Recognition of a HigA antitoxin by a helical minibinder

The target is an addiction module antidote protein of the HigA family, from the Terrabacteria group, and the sequence shown may be one domain of it. The site comprises an N-terminal loop, a glutamate-rich helix, and a later loop and helix with both nonpolar and charged side chains.

Target sequence: MATSVPIRPGIAVPPGETLAEELEARGLTQRALALRIGKSSRVVNAICRGERAINADTALALESALDGLSAEFWLRLQSDYDLTVARLRARTGKAVS

The starting binder has 84 residues in three helices: DDDEDEEEIKRILVKLQYILYYARDYNRRWNVKLARKLLRRLRRIIRRMRRANPQDPRVRRFEREYGEEIEELEARIEEIERAA

The two are predicted to dock like this:
């Protein structure tokens, strides 16, 4: 029986880094992915660089293009990233007073 | 440099956690292949740190803090491979 592994609250990892690792492991270029999901290579590159969020439409497209990774997986990664960034900002912002 | 190495280790651990636990409904060879690649990268970083300073207290701290987690992640990979 697998135990739950806690999320690391001090480290913000954009989901695009995981996407870039998956593309490399599968031998897919960003251009090839862009064609599969109906997005420009510029959009895919921005996601991989962590400059653009993965929204629900993109998550569904990634699910269809990348076997074994559901839309829920991508949205979970995005949600955890957003929360981690917000918590880190709150930690730094607490020095204001 | 050394702070960058520690941050990279932590980033790899986060990626391994997501791939091995959040994608577990999809026992695909790509996810196991990536997990093993990431684990090898993590171990390479630790070996580089130990080689640069064999008495490095950061290496001992990493083994104490992450050693059990790394073993658990490796066991998870084996579990997924066995269940496939």
């Amino acid at each position: 029986m697998a135990t739950s592994v806690p999320i690391r609250p001090g480290i913000a990892v954009p989901p695009g880094e995981t996407l870039a690792e998956e593309l490399e492991a599968r031998g897919l270029t960003q251009r090839a992915l862009a064609l599969r999901i109906g997005k420009s290579s510029r959009v895919v590159n921005a996601i991989c660089r962590g400059e653009r969020a993965i929204n629900a439409d993109t998550a569904l497209a990634l699910e269809s293009a990348l076997d074994g990774l559901s839309a829920e997986f991508w949205l979970r990664l995005q949600s955890d990233y957003d929360l981690t960034v917000a918590r880190l900002r709150a930690r730094t912002g607490k020095a204001v007073s | 440099d050394d702070d960058e190495d520690e941050e990279e280790i932590k980033r790899i651990l986060v990626k391994l956690q997501y791939i091995l636990y959040y994608a577990r409904d999809y026992n695909r060879r790509w996810n196991v292949k990536l997990a093993r690649k990431l684990l090898r990268r993590l171990r390479r970083i630790i070996r580089r740190m130990r080689r640069a300073n064999p008495q490095d207290p950061r290496v001992r701290r990493f083994e104490r803090e992450y050693g059990e987690e790394i073993e658990e992640l490796e066991a998870r990979i084996e579990e997924i491979e066995r269940a496939a």

All structures here are modeled, so every effect on binding is a prediction rather than a measurement. Mutations are always in the binder, and each trial is built on and compared with the incumbent, the best design so far.

Trial 1 makes K15Y and E69Q. Binder Lys15, in helix 1, packs against target Val13 and Glu17 and forms salt bridges with Glu17 and Glu21, while binder Glu69, in helix 3, grazes target Arg8. The pair is predicted to weaken binding greatly, and no reliable complex emerges. Losing a positive charge beside the glutamates may contribute, as may tyrosine's bulk.

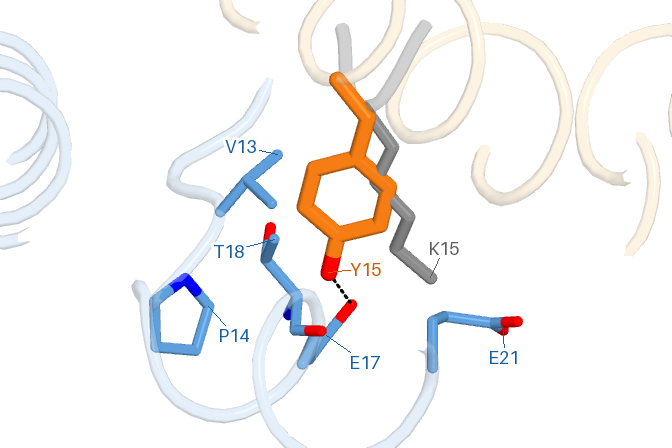
K15Y near target Val13, Glu17 and Glu21, with the old side chain gray, the new one orange and target residues blue. These views use one predicted model apiece and draw its polar contacts as dashes; the text counts only contacts that most of the models share.

Trial 2 combines L13D, Q17N, N31Q and K37R. In helix 1, Leu13 has no stable contact and Gln17 rests on target Val5. In helix 2, Asn31 brushes target Glu22, Arg26, Gly68 and Leu69, and Lys37 pairs with target Glu24. The variant scores below the incumbent, with its placement uncertain. Aspartate is a poor helix former and could unsettle helix 1, but no mutation is tested alone.

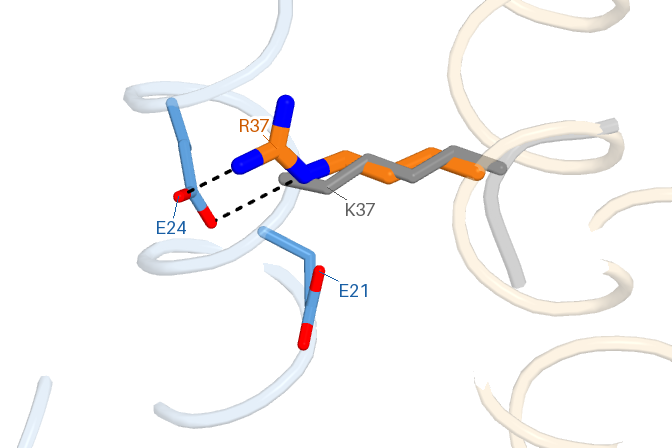
K37R with target Glu21 and Glu24.

Trial 3 pairs K15R with R41Y. Binder Lys15 and Arg41, the latter in helix 2, both form salt bridges with target Glu21. The variant is predicted to bind far more weakly and has no dependable pose. Arginine preserves the charge at 15, so its different shape or the charge lost at 41 may be responsible.

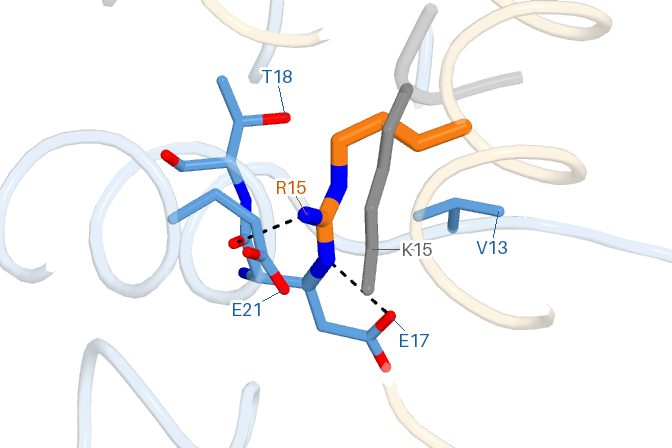
K15R with target Val13, Glu17, Thr18 and Glu21.

In trial 4, K15S removes the lysine that meets target Glu17 and Glu21, and A23F enlarges a loop alanine lying against target Phe73. The result is computed to be strongly unfavorable, with no settled binding mode. Serine can hardly span the lysine's reach, and a ring may not fit where a methyl group sat.

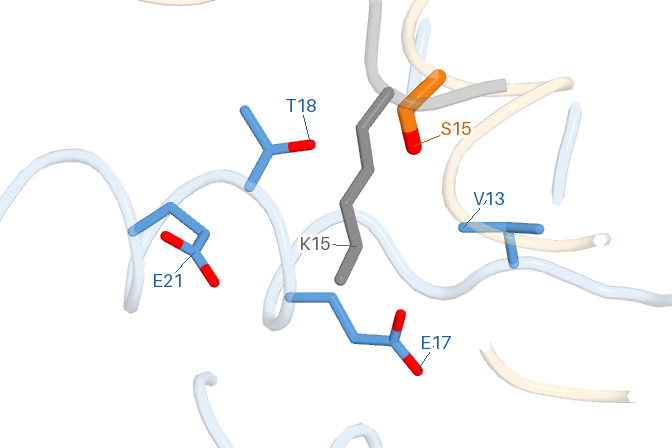
K15S beside target Val13, Glu17, Thr18 and Glu21.

Trial 5 introduces R11I and Y22V into helix 1. Arg11 packs on target Val13 and pairs with Glu17, while Tyr22 covers target Phe73, Arg76 and Leu77. Together they are predicted to impair binding severely, leaving the docking unresolved. These branched aliphatic residues probably replace neither the arginine's charge nor the ring's broad surface.

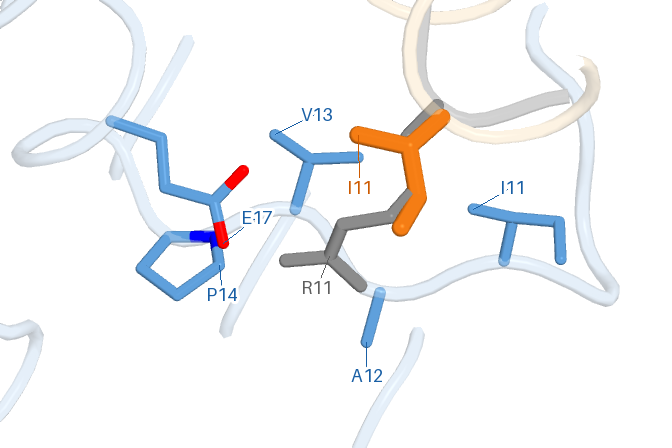
R11I near target Ile11, Val13 and Glu17, with the variant superimposed on the earlier design's pose.

Trial 6 makes K15A, Y22Q, A23W and R28M. Binder Lys15 faces target Glu17 and Glu21, binder Tyr22 and Ala23 share target Phe73, and loop residue Arg28 forms a salt bridge with target Asp67. This design scores far below the incumbent and cannot be placed reliably. Ionic and aromatic contacts are disturbed together, so their shares cannot be separated.

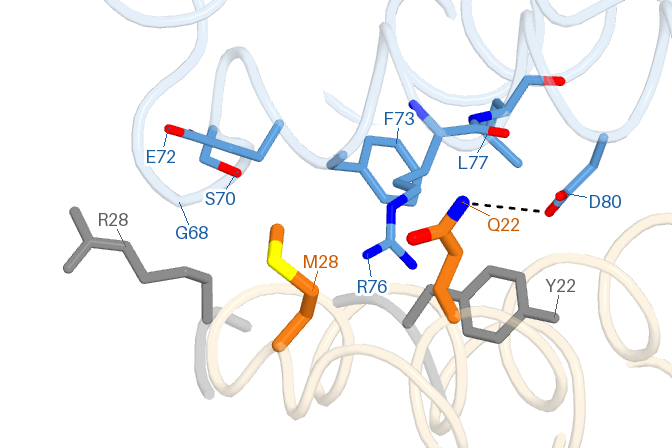
Y22Q and R28M with target Gly68, Phe73, Arg76 and Leu77.

Trial 7 brings R11V, A23M, N31L and L34M. Binder Arg11 pairs with target Glu17, Ala23 touches target Phe73, Asn31 is marginal, and Leu34 in helix 2 lies on target Glu21, Glu22 and Ala25. Predicted binding weakens sharply, and no convincing pose is found. Losing the arginine and crowding position 23 are both plausible causes.

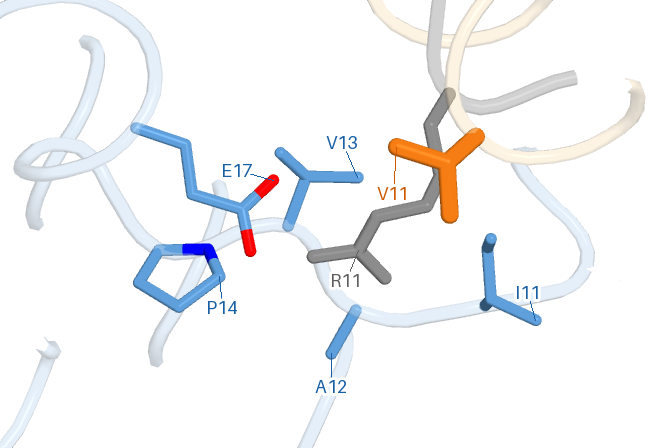
R11V with target Ile11, Val13 and Glu17.

Trial 8 tests K15V and N31Q, replacing the lysine salt-bridged to target Glu17 and Glu21 and the asparagine that skims target Glu22. Predicted binding is essentially unchanged, and the incumbent stays. The pose shifts: binder Val15 packs on target Thr18, and Gln31 has no lasting contact. Binder Tyr18 gains target Ile7, while binder Tyr26 hydrogen-bonds to target Glu22 and packs on Leu69. These contacts may offset the lost salt bridges, so a charge at 15 is apparently not indispensable.

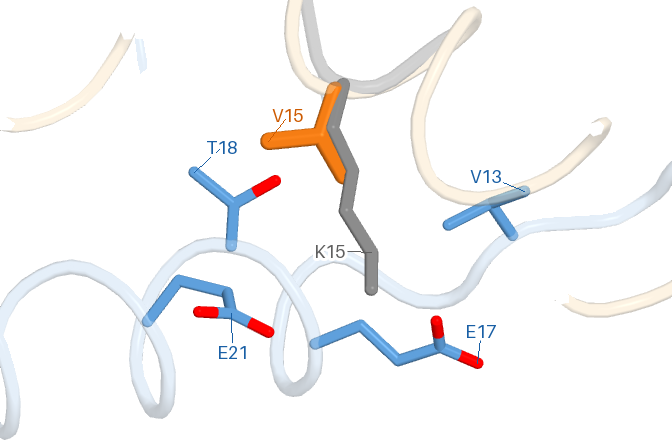
K15V among target Val13, Glu17, Thr18 and Glu21.

Trial 9 combines R11L, at the arginine touching target Val13 and Glu17, with L34R, at the leucine on target Glu21, Glu22 and Ala25. The combination is computed to be highly unfavorable and yields no trustworthy complex. Although arginine at 34 might seem suited to the nearby glutamates, it does not rescue a design lacking Arg11.

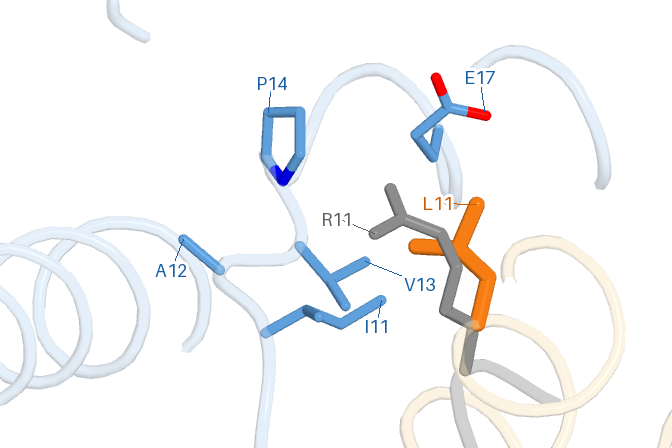
R11L near target Ile11, Val13 and Glu17.

Trial 10 makes Y22D, L34N, L38H and Y66D. Binder Tyr22 covers the target's Phe73 patch, Leu34 and, lightly, Leu38 meet target Glu21, and Tyr66 in helix 3 packs on target Arg8. The set is predicted to impair binding, with no clear pose. It trades nonpolar surface for polar groups and adds negative charge against an acidic site, either of which could hurt.

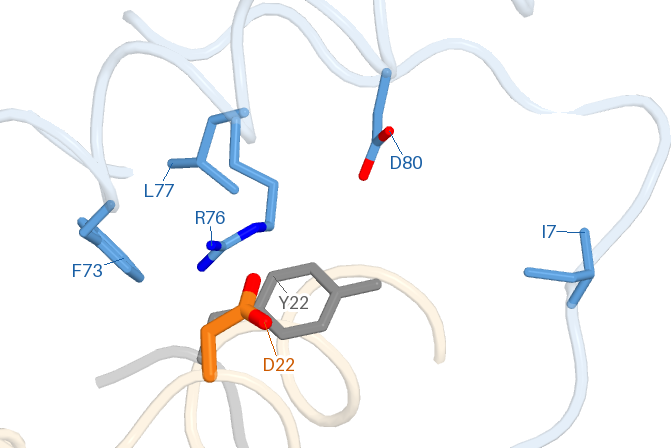
Y22D with target Ile7, Phe73, Arg76, Leu77 and Asp80.

Trial 11 applies K10Y and R11Y in helix 1, where Lys10 packs on target Ile11 and Arg11 meets target Val13 and Glu17. The variant is predicted to bind much more weakly, and its orientation is undetermined. Every replacement of Arg11 has accompanied a large predicted loss, which suggests that its salt bridge matters, although it is never changed alone.

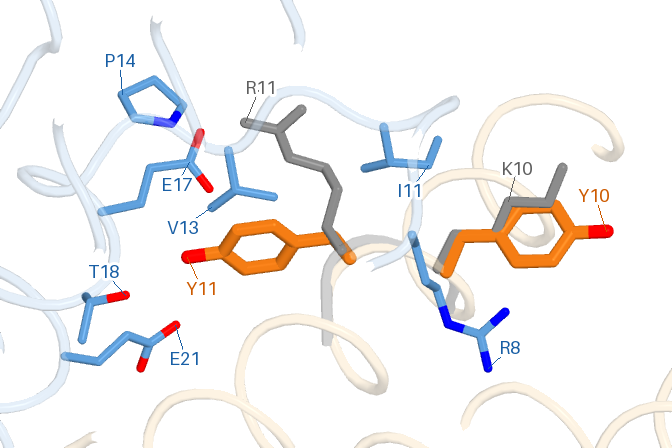
K10Y and R11Y near target Ile11, Val13 and Glu17, with the variant overlaid on the earlier design's pose.

Trial 12 pairs L34M with E69A. Binder Leu34 lies on target Glu21, Glu22 and Ala25, and Glu69 just reaches target Arg8. The pair is predicted to improve binding and becomes the incumbent. Met34 keeps the contacts with the glutamates, and Ala69 packs on target Ile7. Binder Arg11 gains target Ile11, Val14 gains target Pro9, and Gln17 hydrogen-bonds to the backbone of target Ile7. A small, neutral residue at 69 may let the target's N-terminal loop settle closer. L34M also appeared in trial 7, so its merit evidently depends on context or is outweighed there.

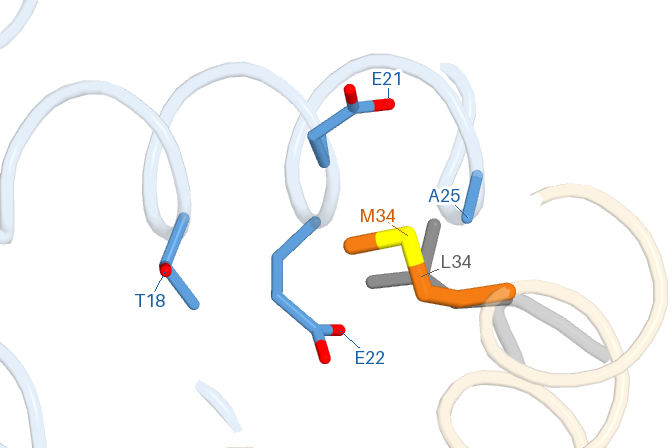
L34M with target Thr18, Glu21, Glu22 and Ala25.

Trial 13 makes R24K and K33R. Binder Arg24, in the loop, grazes target Gly68, and Lys33, in helix 2, grazes target Ala25. The variant scores level with the incumbent and is not kept. Lys24 makes no persistent contact, while Arg33 packs on target Ala25 and hydrogen-bonds to its backbone. Binder Ile19 loses target Glu22, perhaps canceling that gain.

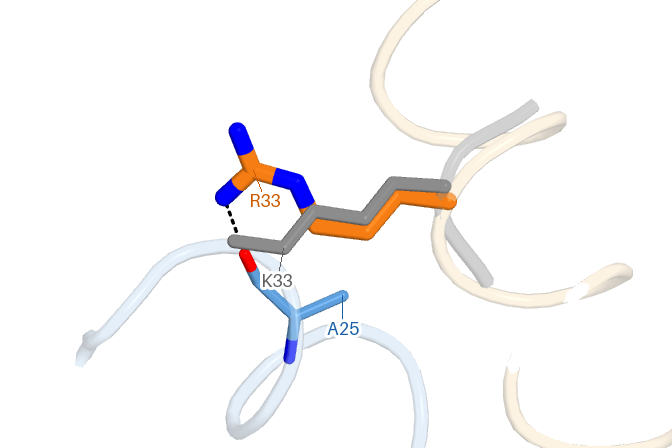
K33R beside target Ala25.

Trial 14 combines I12L, L13V, Y26L and E72M. In the incumbent, Ile12 and Tyr26 lack stable contacts, Leu13 packs on target Ile7, and Glu72 in helix 3 brushes target Pro6. The set is predicted to strengthen binding, and all four mutations are carried forward. Leu12 and Leu26 remain unengaged, and Val13 lightly touches target Ile7 and Pro9. Met72 packs on target Pro6, as does Ala69, and binder Tyr21 gains target Val5. Methionine probably suits the nonpolar proline ring better than a carboxylate does, though its effect is not isolated.

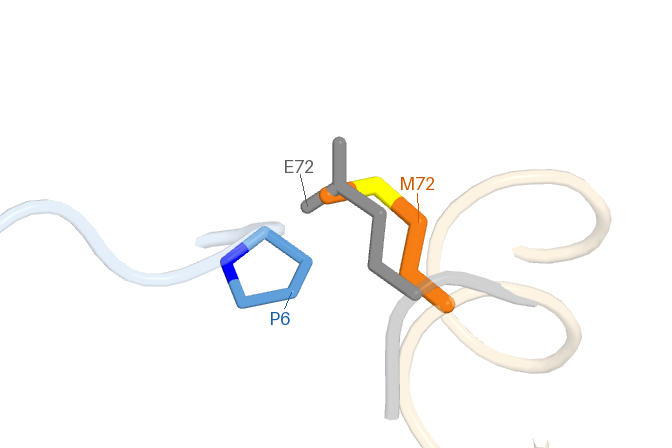
E72M with target Pro6.

Trial 15 makes Q17N and L73F. Binder Gln17 packs on target Val5, Pro6 and Ile7 and hydrogen-bonds to the Ile7 backbone, while Leu73 in helix 3 only skims target Pro6. The variant is predicted to bind more tightly and becomes the incumbent. Asn17 retains the hydrogen bond and the Val5 contact, and binder Phe73 packs on target Pro6. Binder Arg11 gains packing on target Val13, and binder Val13 on target Pro9, while binder Tyr22, Tyr66 and Ala69 lose target Val5, Pro9 and Pro6, respectively. Aromatic rings often pack well against proline, which may explain the gain. Q17N, also present in trial 2, is at least tolerated here.

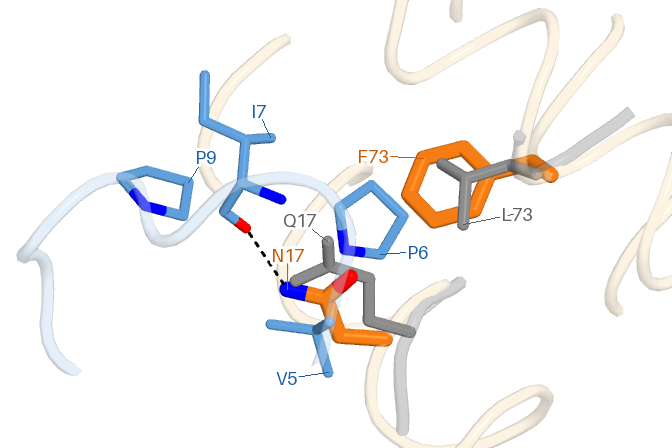
Q17N and L73F with target Val5, Pro6, Ile7 and Pro9.

Trial 16 tests Y18R and M34S. Binder Tyr18, in helix 1, packs on target Leu77 and Asp80 and hydrogen-bonds to Asp80, and Met34 lies on target Glu21 and Glu22. The change is computed to be neutral, so the incumbent remains. Arg18 packs on target Val13 and Leu77 and hydrogen-bonds to Thr18 and the backbone of Val13 and Pro14. Ser34 hydrogen-bonds to target Glu22, and binder Tyr22 regains target Val5. The new polar contacts seem to balance those surrendered.

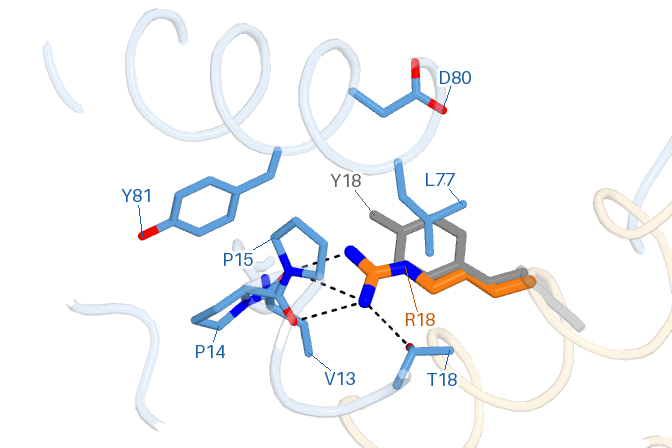
Y18R with target Val13, Pro14, Thr18, Leu77 and Asp80.

The best design is that of trial 15, carrying I12L, L13V, Q17N, Y26L, L34M, E69A, E72M and L73F. It scores far above the start, and its interface is modeled with confidence.

Final sequence: DDDEDEEEIKRLVVKLNYILYYARDLNRRWNVKMARKLLRRLRRIIRRMRRANPQDPRVRRFEREYGEAIEMFEARIEEIERAA

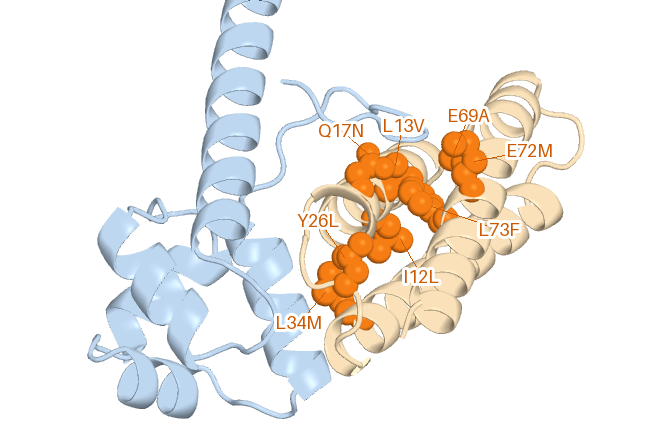
The final complex, with the target pale blue, the binder pale orange and side chains that differ from the start as orange spheres.

The predictions favor a binder that surrounds the target's loop from Val5 to Pro9 with largely nonpolar side chains. Binder Met72, Phe73 and Tyr21 meet Pro6, Val13 and Val14 meet Pro9, and Tyr66 meets Ile7. A small residue at 69 fits this arrangement, as does an amide at 17 that bonds to the loop's backbone.

Along the target's acidic helix, the models favor positive side chains: binder Arg11 for Glu17, and Lys15, Lys37 and Arg41 around Glu21, with Arg28 serving target Asp67 farther away. They also favor keeping binder Tyr22 and a small Ala23 against target Phe73. Positions 18 and 34 accept alternatives that supply hydrogen bonds, at least when changed together. The changes to avoid are uncharged residues at 11, smaller nonaromatic ones at 22, bulk at 23 and most substitutions at 15, bearing in mind that each was tried only alongside other mutations.